User: How does this antibody Fv sit on its target, a plasmid stabilization protein from Sphingomonas?

Starting design: VH: QVQLVQSGAEVKKPGASVKVSCKAFGYTFTNHYIHWVRQAPGQGLEWVGWINAGNGDTKYAQKFQGRVTMTRDTSISTAYMELSRLRSDDTAVYYCARSRPVDPFSLGNVWGQGTMVTVSS VL: DIQMTQSPSSVSASVGDRVTIACRASQDIEDDLNWYQQRPGKAPQLLIYAADKLPSGVPSRFSGSGSGTDFTLTINSLQPEDFATYYCQQSYDSPVTFGGGTKLEIK

Target: MSRARWTRKAQQDLAAIDEYYADLSPACADRVGDAAIAAGGFLARNPFAGPQIEGMNARTWRVGQAPYLLVYRPDADGVSILRIVHGSTDWQGMPI

This is the structural model for those sequences.
């Protein structure tokens, strides 16, 4: 049915968040991860909910109340989650 | 504090069963997989299997199929591994570790302290 | 099943040395490789993930490289606390599999 597929880059982005917070706030990493997965599920049911990124075949979606964004693309039976980025970084220059 | 805390050491006779517990703290237990990994004295790491803490689904390494049962109790955020028909080469330290469902095969940085299980006649 | 072959099985080295440890997968696993450090009597600790990425708090003297089937862990300027056993672990597919380990001993 409707599915959120996580690319290897997106899986690695999530792992990087976990490892960034490992010594600082492990609970924060878990909240961000949980919110990201939940957002992926919502987007699978609502693939066009996020605004399209100008000049890219991808859309963004805010991860709960956190400063992170999902970069994603609609596909035939849901969405592909391409990246998880921090909203304050120069993420639009990053490879997908 | 995110951590996994395991039950204490066990000494068993061949043919018996052992049930090791792994209690989760500081995170949403039902959103992760719990893996079990063992290490015989002086030996390497050997994967036993996993359980999805949310829905209870399991997968076991072929070597342990038919002898291992993994369960969990979500009300106390605890995973269990039961190994039956014990033999001396089951003597090992048994670790639990967690992973995320979206990256399920990556054992990250959250491991239990290990439970020594000794099987001797 | 993806077999992970680790070499050497043991290394004798001195503080300040540069040490390399190799890990080979029986099939292409892209960059889905973790390295763990295990001190005697302790659980493994994640040292490297995704072949070459360092978790927060891991000293920069540790580095990982490789992709596909051939991977290397490098320790530059070995410290006394680095004498431990090191394991690679593929995170590509089930069942989860580990290398046989490399014991790093003080010379």
């Amino acid at each position: 049915m409707s599915r959120a597929r996580w690319t290897r880059k997106a899986q690695q982005d999530l792992a990087a968040i976990d490892e960034y917070y490992a010594d600082l706030s492990p609970a924060c990493a878990d909240r961000v991860g949980d919110a990201a997965i939940a957002a992926g599920g919502f987007l699978a049911r609502n693939p066009f909910a996020g605004p399209q990124i100008e000049g890219m075949n991808a859309r963004t979606w805010r991860v709960g109340q956190a400063p992170y964004l999902l970069v994603y693309r609609p596909d035939a039976d849901g969405v592909s989650i391409l990246r998880i980025v921090h909203g304050s970084t120069d993420w639009q220059g990053m490879p997908i | 504090q995110v951590q996994l805390v395991q039950s204490g050491a066990e000494v068993k006779k061949p043919g018996a069963s052992v049930k090791v517990s792994c209690k989760a703290f500081g995170y949403t237990f039902t959103n992760h997989y719990i893996h079990w990994v063992r290490q015989a004295p002086g030996q390497g790491l050997e994967w036993v299997g996993w359980i999805n803490a949310g829905n209870g689904d399991t997968k076991y390494a072929q070597k342990f199929q038919g002898r291992v049962t993994m369960t969990r109790d979500t009300s106390i955020s605890t995973a269990y591994m039961e190994l039956s028909r014990l033999r001396s080469d089951d003597t090992a330290v048994y670790y639990c570790a967690r992973s995320r469902p979206v990256d399920p095969f990556s054992l990250g940085n959250v491991w239990g302290q290990g439970t020594m299980v000794t099987v001797s006649s | 099943d993806i077999q992970m072959t680790q070499s050497p099985s043991s290394v004798s080295a001195s503080v300040g040395d540069r040490v390399t440890i190799a890990c080979r997968a029986s099939q292409d696993i892209e960059d889905d490789l973790n390295w763990y450090q295990q001190r005697p009597g302790k659980a493994p600790q994640l040292l490297i993930y995704a072949a070459d990425k360092l978790p927060s708090g891991v000293p920069s003297r540790f580095s990982g490289s490789g992709s596909g089937t051939d991977f290397t862990l490098t320790i530059n300027s070995l410290q006394p606390e680095d004498f431990a056993t090191y394991y690679c672990q593929q995170s590509y597919d089930s069942p989860v599999t580990f290398g046989g380990g490399t014991k790093l001993e003080i010379k």

Model: The starting design has no reliable placement on the target, so it has no contacts to describe. All structures here are modeled, and every effect on binding is a prediction drawn from them rather than a measurement. H: and L: mark the binder's heavy and light chains, target residues have no prefix, and numbering is sequential along each chain. Each round is compared with the parent sequence, the best design up to that point.

User: What happens with H:R100->W and H:N109->R together?

Model: Computed binding goes up, and this variant becomes the parent sequence. With these CDR-H3 mutations, the Fv takes a defined position on a largely helical surface. H:W100 rests against L14, D30, G33 and I37, a mostly nonpolar patch that plausibly suits a broad aromatic ring. H:R109 forms a salt bridge with D18 and touches A22. Since the mutations arrive together, neither can take the credit alone.

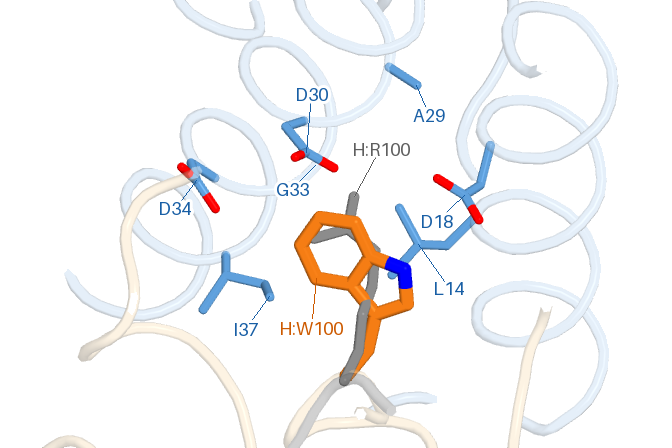
H:R100->W is shown with the old side chain in gray, the new one in orange, and target residues including L14, D30, G33 and I37 in blue. In every panel, a dashed line is a polar contact in that particular model; a bond that most other predictions lack is treated as absent in the text.

User: How about H:N31->K with H:R109->Y?

Model: The pair is predicted to bind much more weakly and is dropped. In the parent sequence, H:N31 in CDR-H1 hydrogen bonds to D34, while H:R109 pairs with D18. The variant has no dependable placement. Disturbing those polar contacts may be the cause, but the effects of the two mutations cannot be separated.

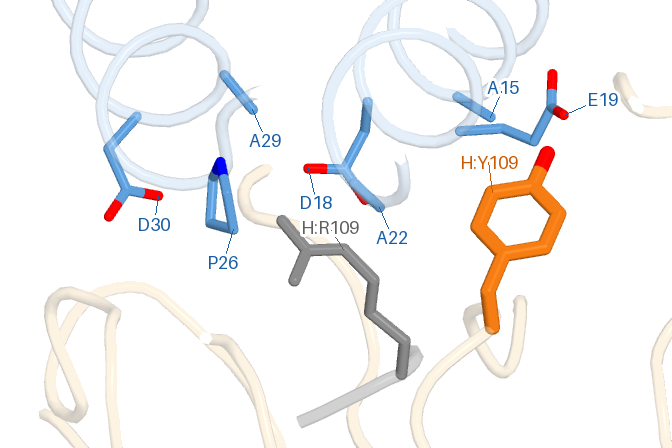
H:R109->Y is shown with target residues including D18, E19 and A22.

User: What does H:D103->S do?

Model: This variant is predicted to bind more tightly, so H:S103 joins the parent sequence. The aspartate in CDR-H3 lies against Q11, whereas the smaller serine only grazes it. No new contact explains the gain. One possibility is that shedding a negative charge helps near a target surface with many acidic residues.

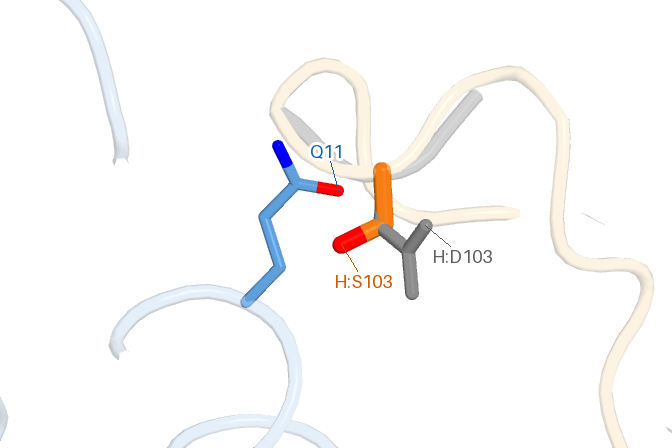
H:D103->S is shown beside target Q11.

User: And H:P101->L combined with H:R109->F?

Model: Computed binding goes down sharply, and the parent sequence stays. Beforehand, H:P101 contacts I37, and H:R109 touches A22, with its salt bridge now going to E19. Afterward, the Fv cannot be placed with confidence. Leucine removes proline's restraint on the CDR-H3 backbone and phenylalanine removes a charge, so either could contribute.

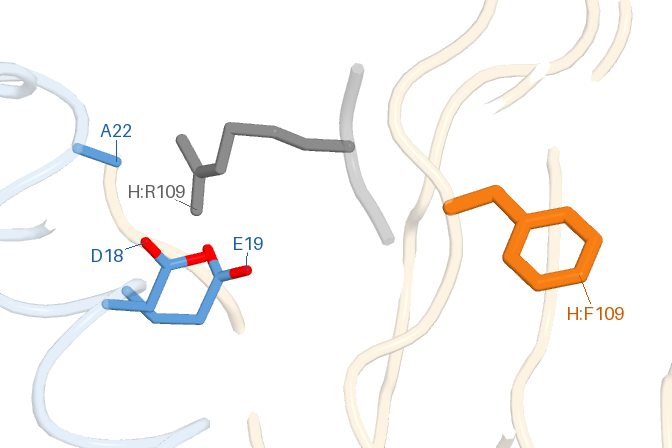
H:R109->F is shown near target D18, E19 and A22, with the variant laid onto the earlier design's pose.

User: What comes of H:Y27->Q?

Model: It is predicted to bind more weakly, so H:Y27 is kept. Both side chains at this CDR-H1 position only skim D30, and neighboring H:T28 even gains a hydrogen bond to D34 in the variant. The contacts do not explain the loss, though the ring might help support the loop's shape.

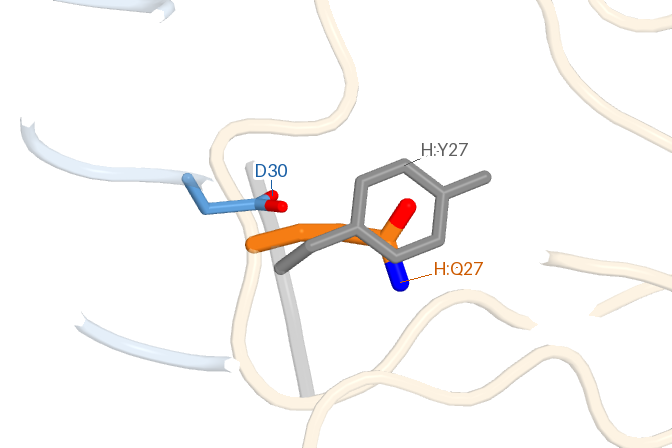
H:Y27->Q appears next to target D30.

User: On the light chain, what about L:D31->E and L:A50->P?

Model: Computed binding is about level, and neither mutation is carried forward. In CDR-L1, glutamate keeps the aspartate's hydrogen bond to Q12 but loses its salt bridge with R8. In CDR-L2, proline sits against Q12 as alanine does, and nearby L:Y49 gains a hydrogen bond to the backbone of A16. The loss and gain may offset each other.

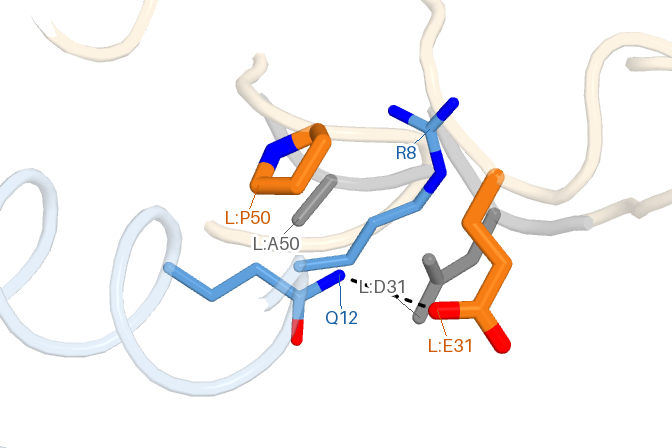
L:D31->E and L:A50->P are shown with target R8 and Q12.

User: How does L:S56->R fare?

Model: Predicted binding hardly changes, and the parent sequence keeps serine. L:S56 in CDR-L2 hydrogen bonds to D23. The longer arginine instead lies along E19, Y20 and L24, forming no salt bridge despite the acids nearby. This looks like an even exchange of a polar bond for surface contact.

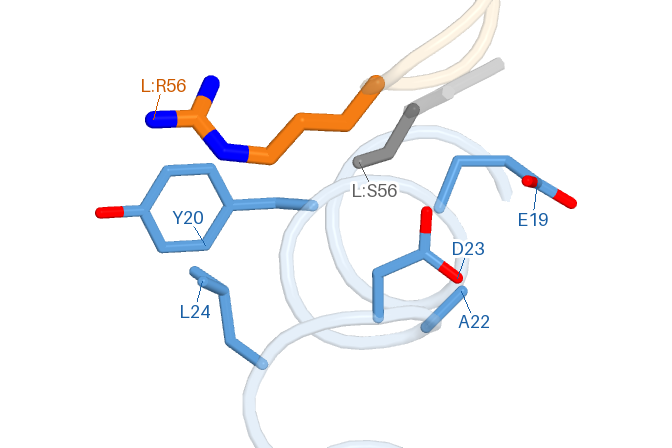
L:S56->R is shown among target residues including E19, Y20, D23 and L24.

User: What is the effect of H:W100->N?

Model: The variant is predicted to bind far more weakly, so tryptophan stays. Its ring covers L14, D30, G33 and I37, and with asparagine there the Fv has no settled position. This round isolates H:100 and suggests that a small polar amide cannot replace the broad surface of the indole.

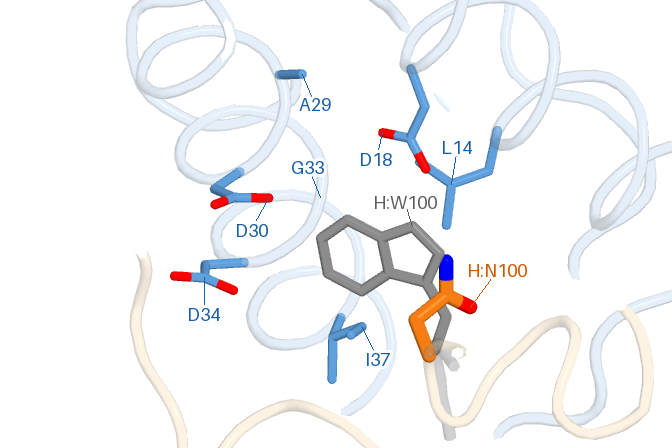
H:W100->N is shown with target residues including L14, D30, G33 and I37.

User: And H:N31->Y?

Model: Computed binding goes down, and H:N31 remains. Asparagine both touches D34 and hydrogen bonds to it, while tyrosine keeps the contact without the bond. The short amide probably places its donor better for that carboxylate.

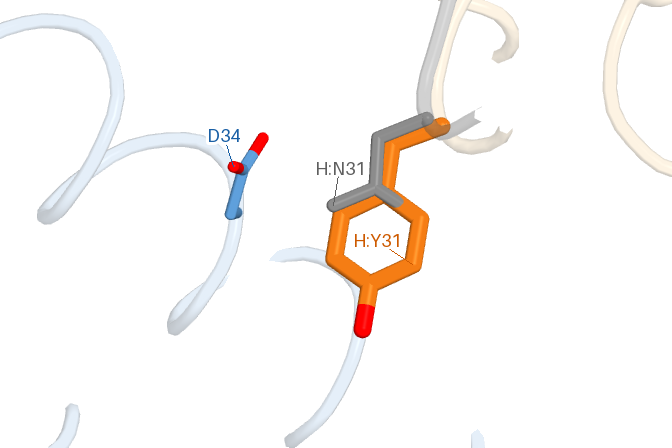
H:N31->Y appears beside target D34.

User: What happens with H:R109->N?

Model: Computed binding goes up by a large margin, and this return to the starting residue becomes the parent sequence. Arginine contacts A22 and forms a salt bridge with E19, whereas asparagine only brushes E19. Elsewhere, H:T28 gains hydrogen bonds to D30, including through its backbone, and to D34. Meanwhile, H:R98 loses its salt bridge with D30, H:N31 its close packing with D34, and H:W100 its contact with L14. The tryptophan now lies against A15, D18 and E19.

The smaller residue may let the Fv settle into a better arrangement, worth more than the lost salt bridges. The result also suggests that the gain in the first round comes from tryptophan.

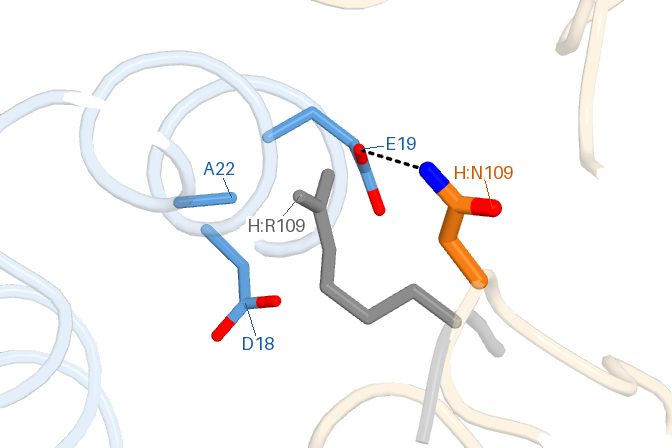
H:R109->N is shown with target D18, E19 and A22.

User: How about H:T28->Y?

Model: This one is predicted to bind more weakly and is set aside. Tyrosine keeps the backbone hydrogen bond to D30 and leans on D30 and D34, but it loses threonine's side-chain hydrogen bonds to those acids. H:V102 also loses contact with L14. A hydroxyl close to the CDR-H1 backbone seems to suit this spot better than one at the end of a ring.

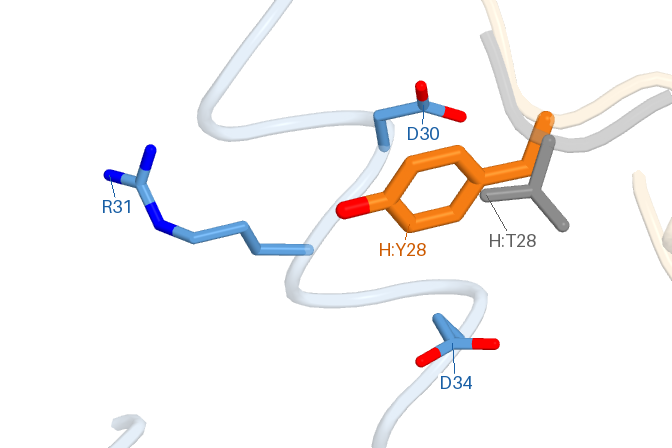
H:T28->Y is shown near target D30, R31 and D34.

User: What do H:W100->R and L:D31->F do together?

Model: Computed binding goes down steeply, leaving the parent sequence as it is. Tryptophan contacts A15, D18 and E19 and hydrogen bonds to E19. Arginine instead touches L14, forms salt bridges with D18 and D30, and bonds to the backbone of A29. On the light chain, aspartate pairs with R8 and K9 and hydrogen bonds to Q12, whereas phenylalanine merely grazes Q12.

H:T28 also loses its bonds to D30 and its packing with D34. New contacts from H:V2 to P26, and from H:Y27 and H:R98 to D30, apparently do not compensate. Either mutation, or both, could be responsible.

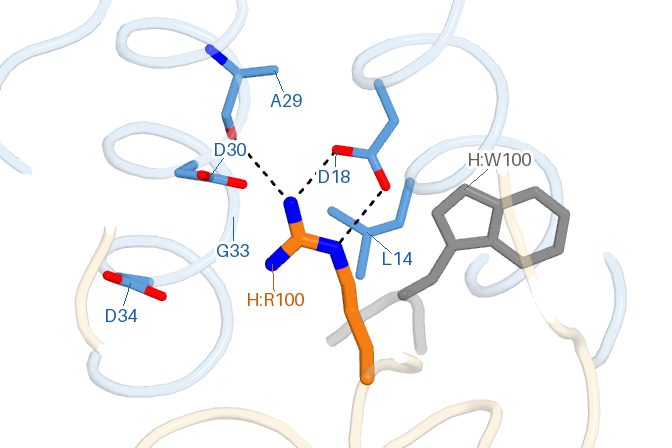
H:W100->R is shown with target residues including L14, D18, A29 and D30, with the old binder laid onto the new pose.

User: What about L:I29->L?

Model: Predicted binding is essentially unchanged, and isoleucine stays. Neither residue at this CDR-L1 position keeps up a contact with the target, and their similar size and nonpolar character probably leave the loop much as it is.

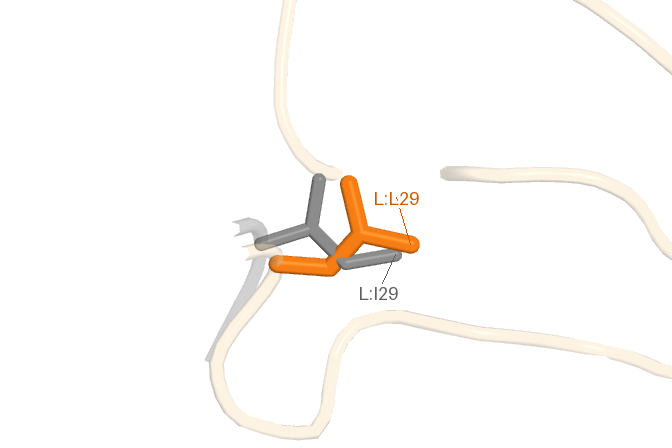
L:I29->L is shown with no target residue close enough to be drawn.

User: How does H:W100->H turn out?

Model: With histidine, the Fv is predicted to bind much more weakly, so H:W100 is retained. Tryptophan spans A15, D18 and E19 and donates a hydrogen bond to E19, while the variant has no trustworthy placement. Histidine is also aromatic and can donate a hydrogen bond, which suggests that tryptophan's size and nonpolar surface matter, in line with the asparagine result.

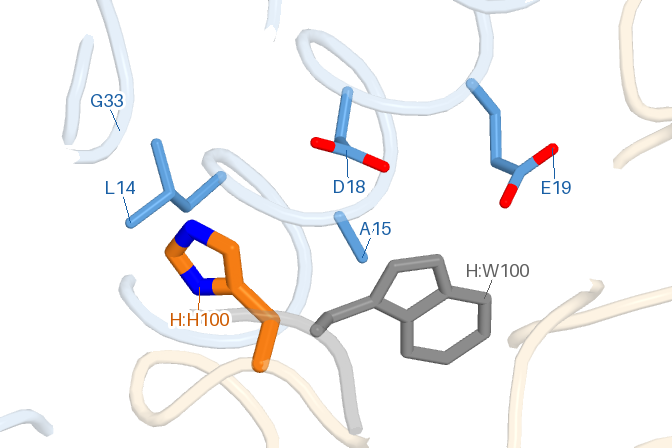
H:W100->H is shown with target residues including A15, D18 and E19, with the variant laid onto the earlier design's pose.

User: And H:S103->M with L:D32->Q?

Model: Computed binding goes down a long way, and both are discarded. Methionine presses against Q11, which serine scarcely reaches. Glutamine still touches R8 but lacks the aspartate's salt bridge to it and hydrogen bond to Q12. L:E30 loses its hold on R8 as well, and H:V102 leaves L14, although H:W100 gains a hydrogen bond to D18 and the L:Y92 backbone bonds to R8. Poorer charge pairing around R8 is a plausible cause, but the added bulk at H:103 may contribute.

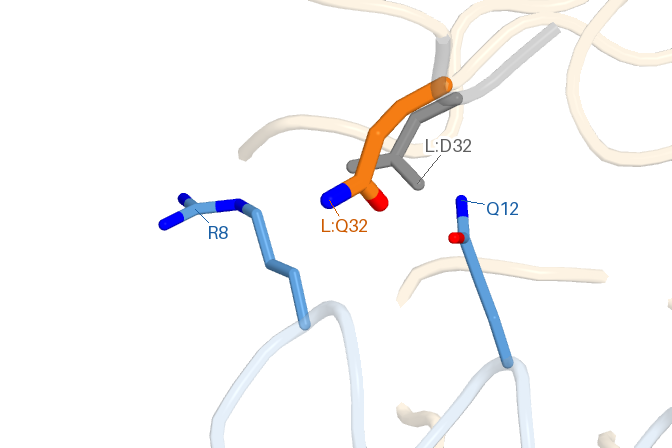
L:D32->Q is shown with target R8 and Q12.

User: What does L:D32->E do?

Model: Computed binding holds about steady, so the parent sequence keeps aspartate. Glutamate preserves the hydrogen bond to Q12 and lies against R8, though without the salt bridge. That particular bridge therefore seems dispensable, perhaps because the negative charge remains nearby.

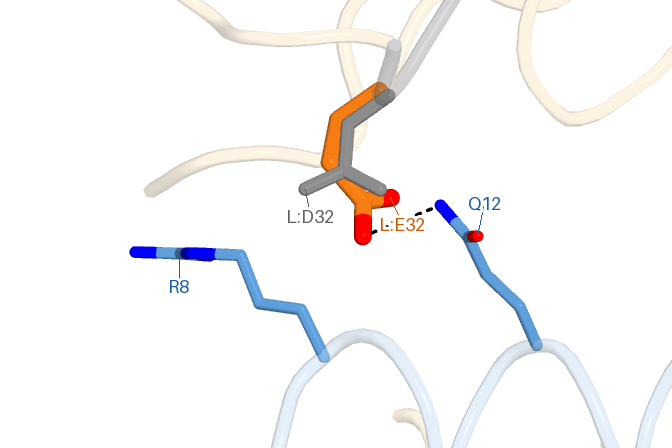
L:D32->E appears beside target R8 and Q12.

User: Which design ranks highest overall?

Model: The best carries H:R100->W and H:D103->S, with H:N109 as in the start. It is predicted to bind far more tightly than the starting design, and its interface is modeled with confidence.

Its sequence is: VH: QVQLVQSGAEVKKPGASVKVSCKAFGYTFTNHYIHWVRQAPGQGLEWVGWINAGNGDTKYAQKFQGRVTMTRDTSISTAYMELSRLRSDDTAVYYCARSWPVSPFSLGNVWGQGTMVTVSS VL: DIQMTQSPSSVSASVGDRVTIACRASQDIEDDLNWYQQRPGKAPQLLIYAADKLPSGVPSRFSGSGSGTDFTLTINSLQPEDFATYYCQQSYDSPVTFGGGTKLEIK

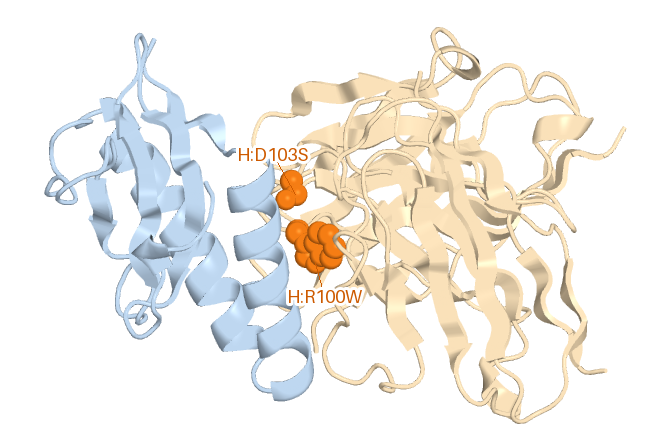
The whole final complex is shown with the target in pale blue, the binder in pale orange, and the side chains that differ from the start as orange spheres.

User: What does this target want from a binder?

Model: The predictions favor a large aromatic residue and nonpolar neighbors in CDR-H3: H:W100 against A15, D18 and E19, H:P101 against L14, and H:V102 among W6, Q11, L14 and I37. Alongside them, H:R98 supplies a positive partner for D18. Short hydrogen bond donors suit the other acids, with H:T28 meeting D30 and D34, and H:N31 meeting D34.

On the light chain, they favor the acidic run L:E30, L:D31 and L:D32 facing R8, K9 and Q12, with glutamate tolerated at L:32. L:Y49 adds packing with A15, A16 and E19, L:A50 with Q12, and L:Y92 with R8. Compact, neutral residues do best at H:103 and H:109, even though they make little contact.

The predictions argue against smaller polar residues at H:100, tyrosine at H:28 or H:31, glutamine at H:27, aspartate at H:103 and arginine at H:109. Removing the CDR-L1 charges also looks risky, though that evidence comes only from paired mutations.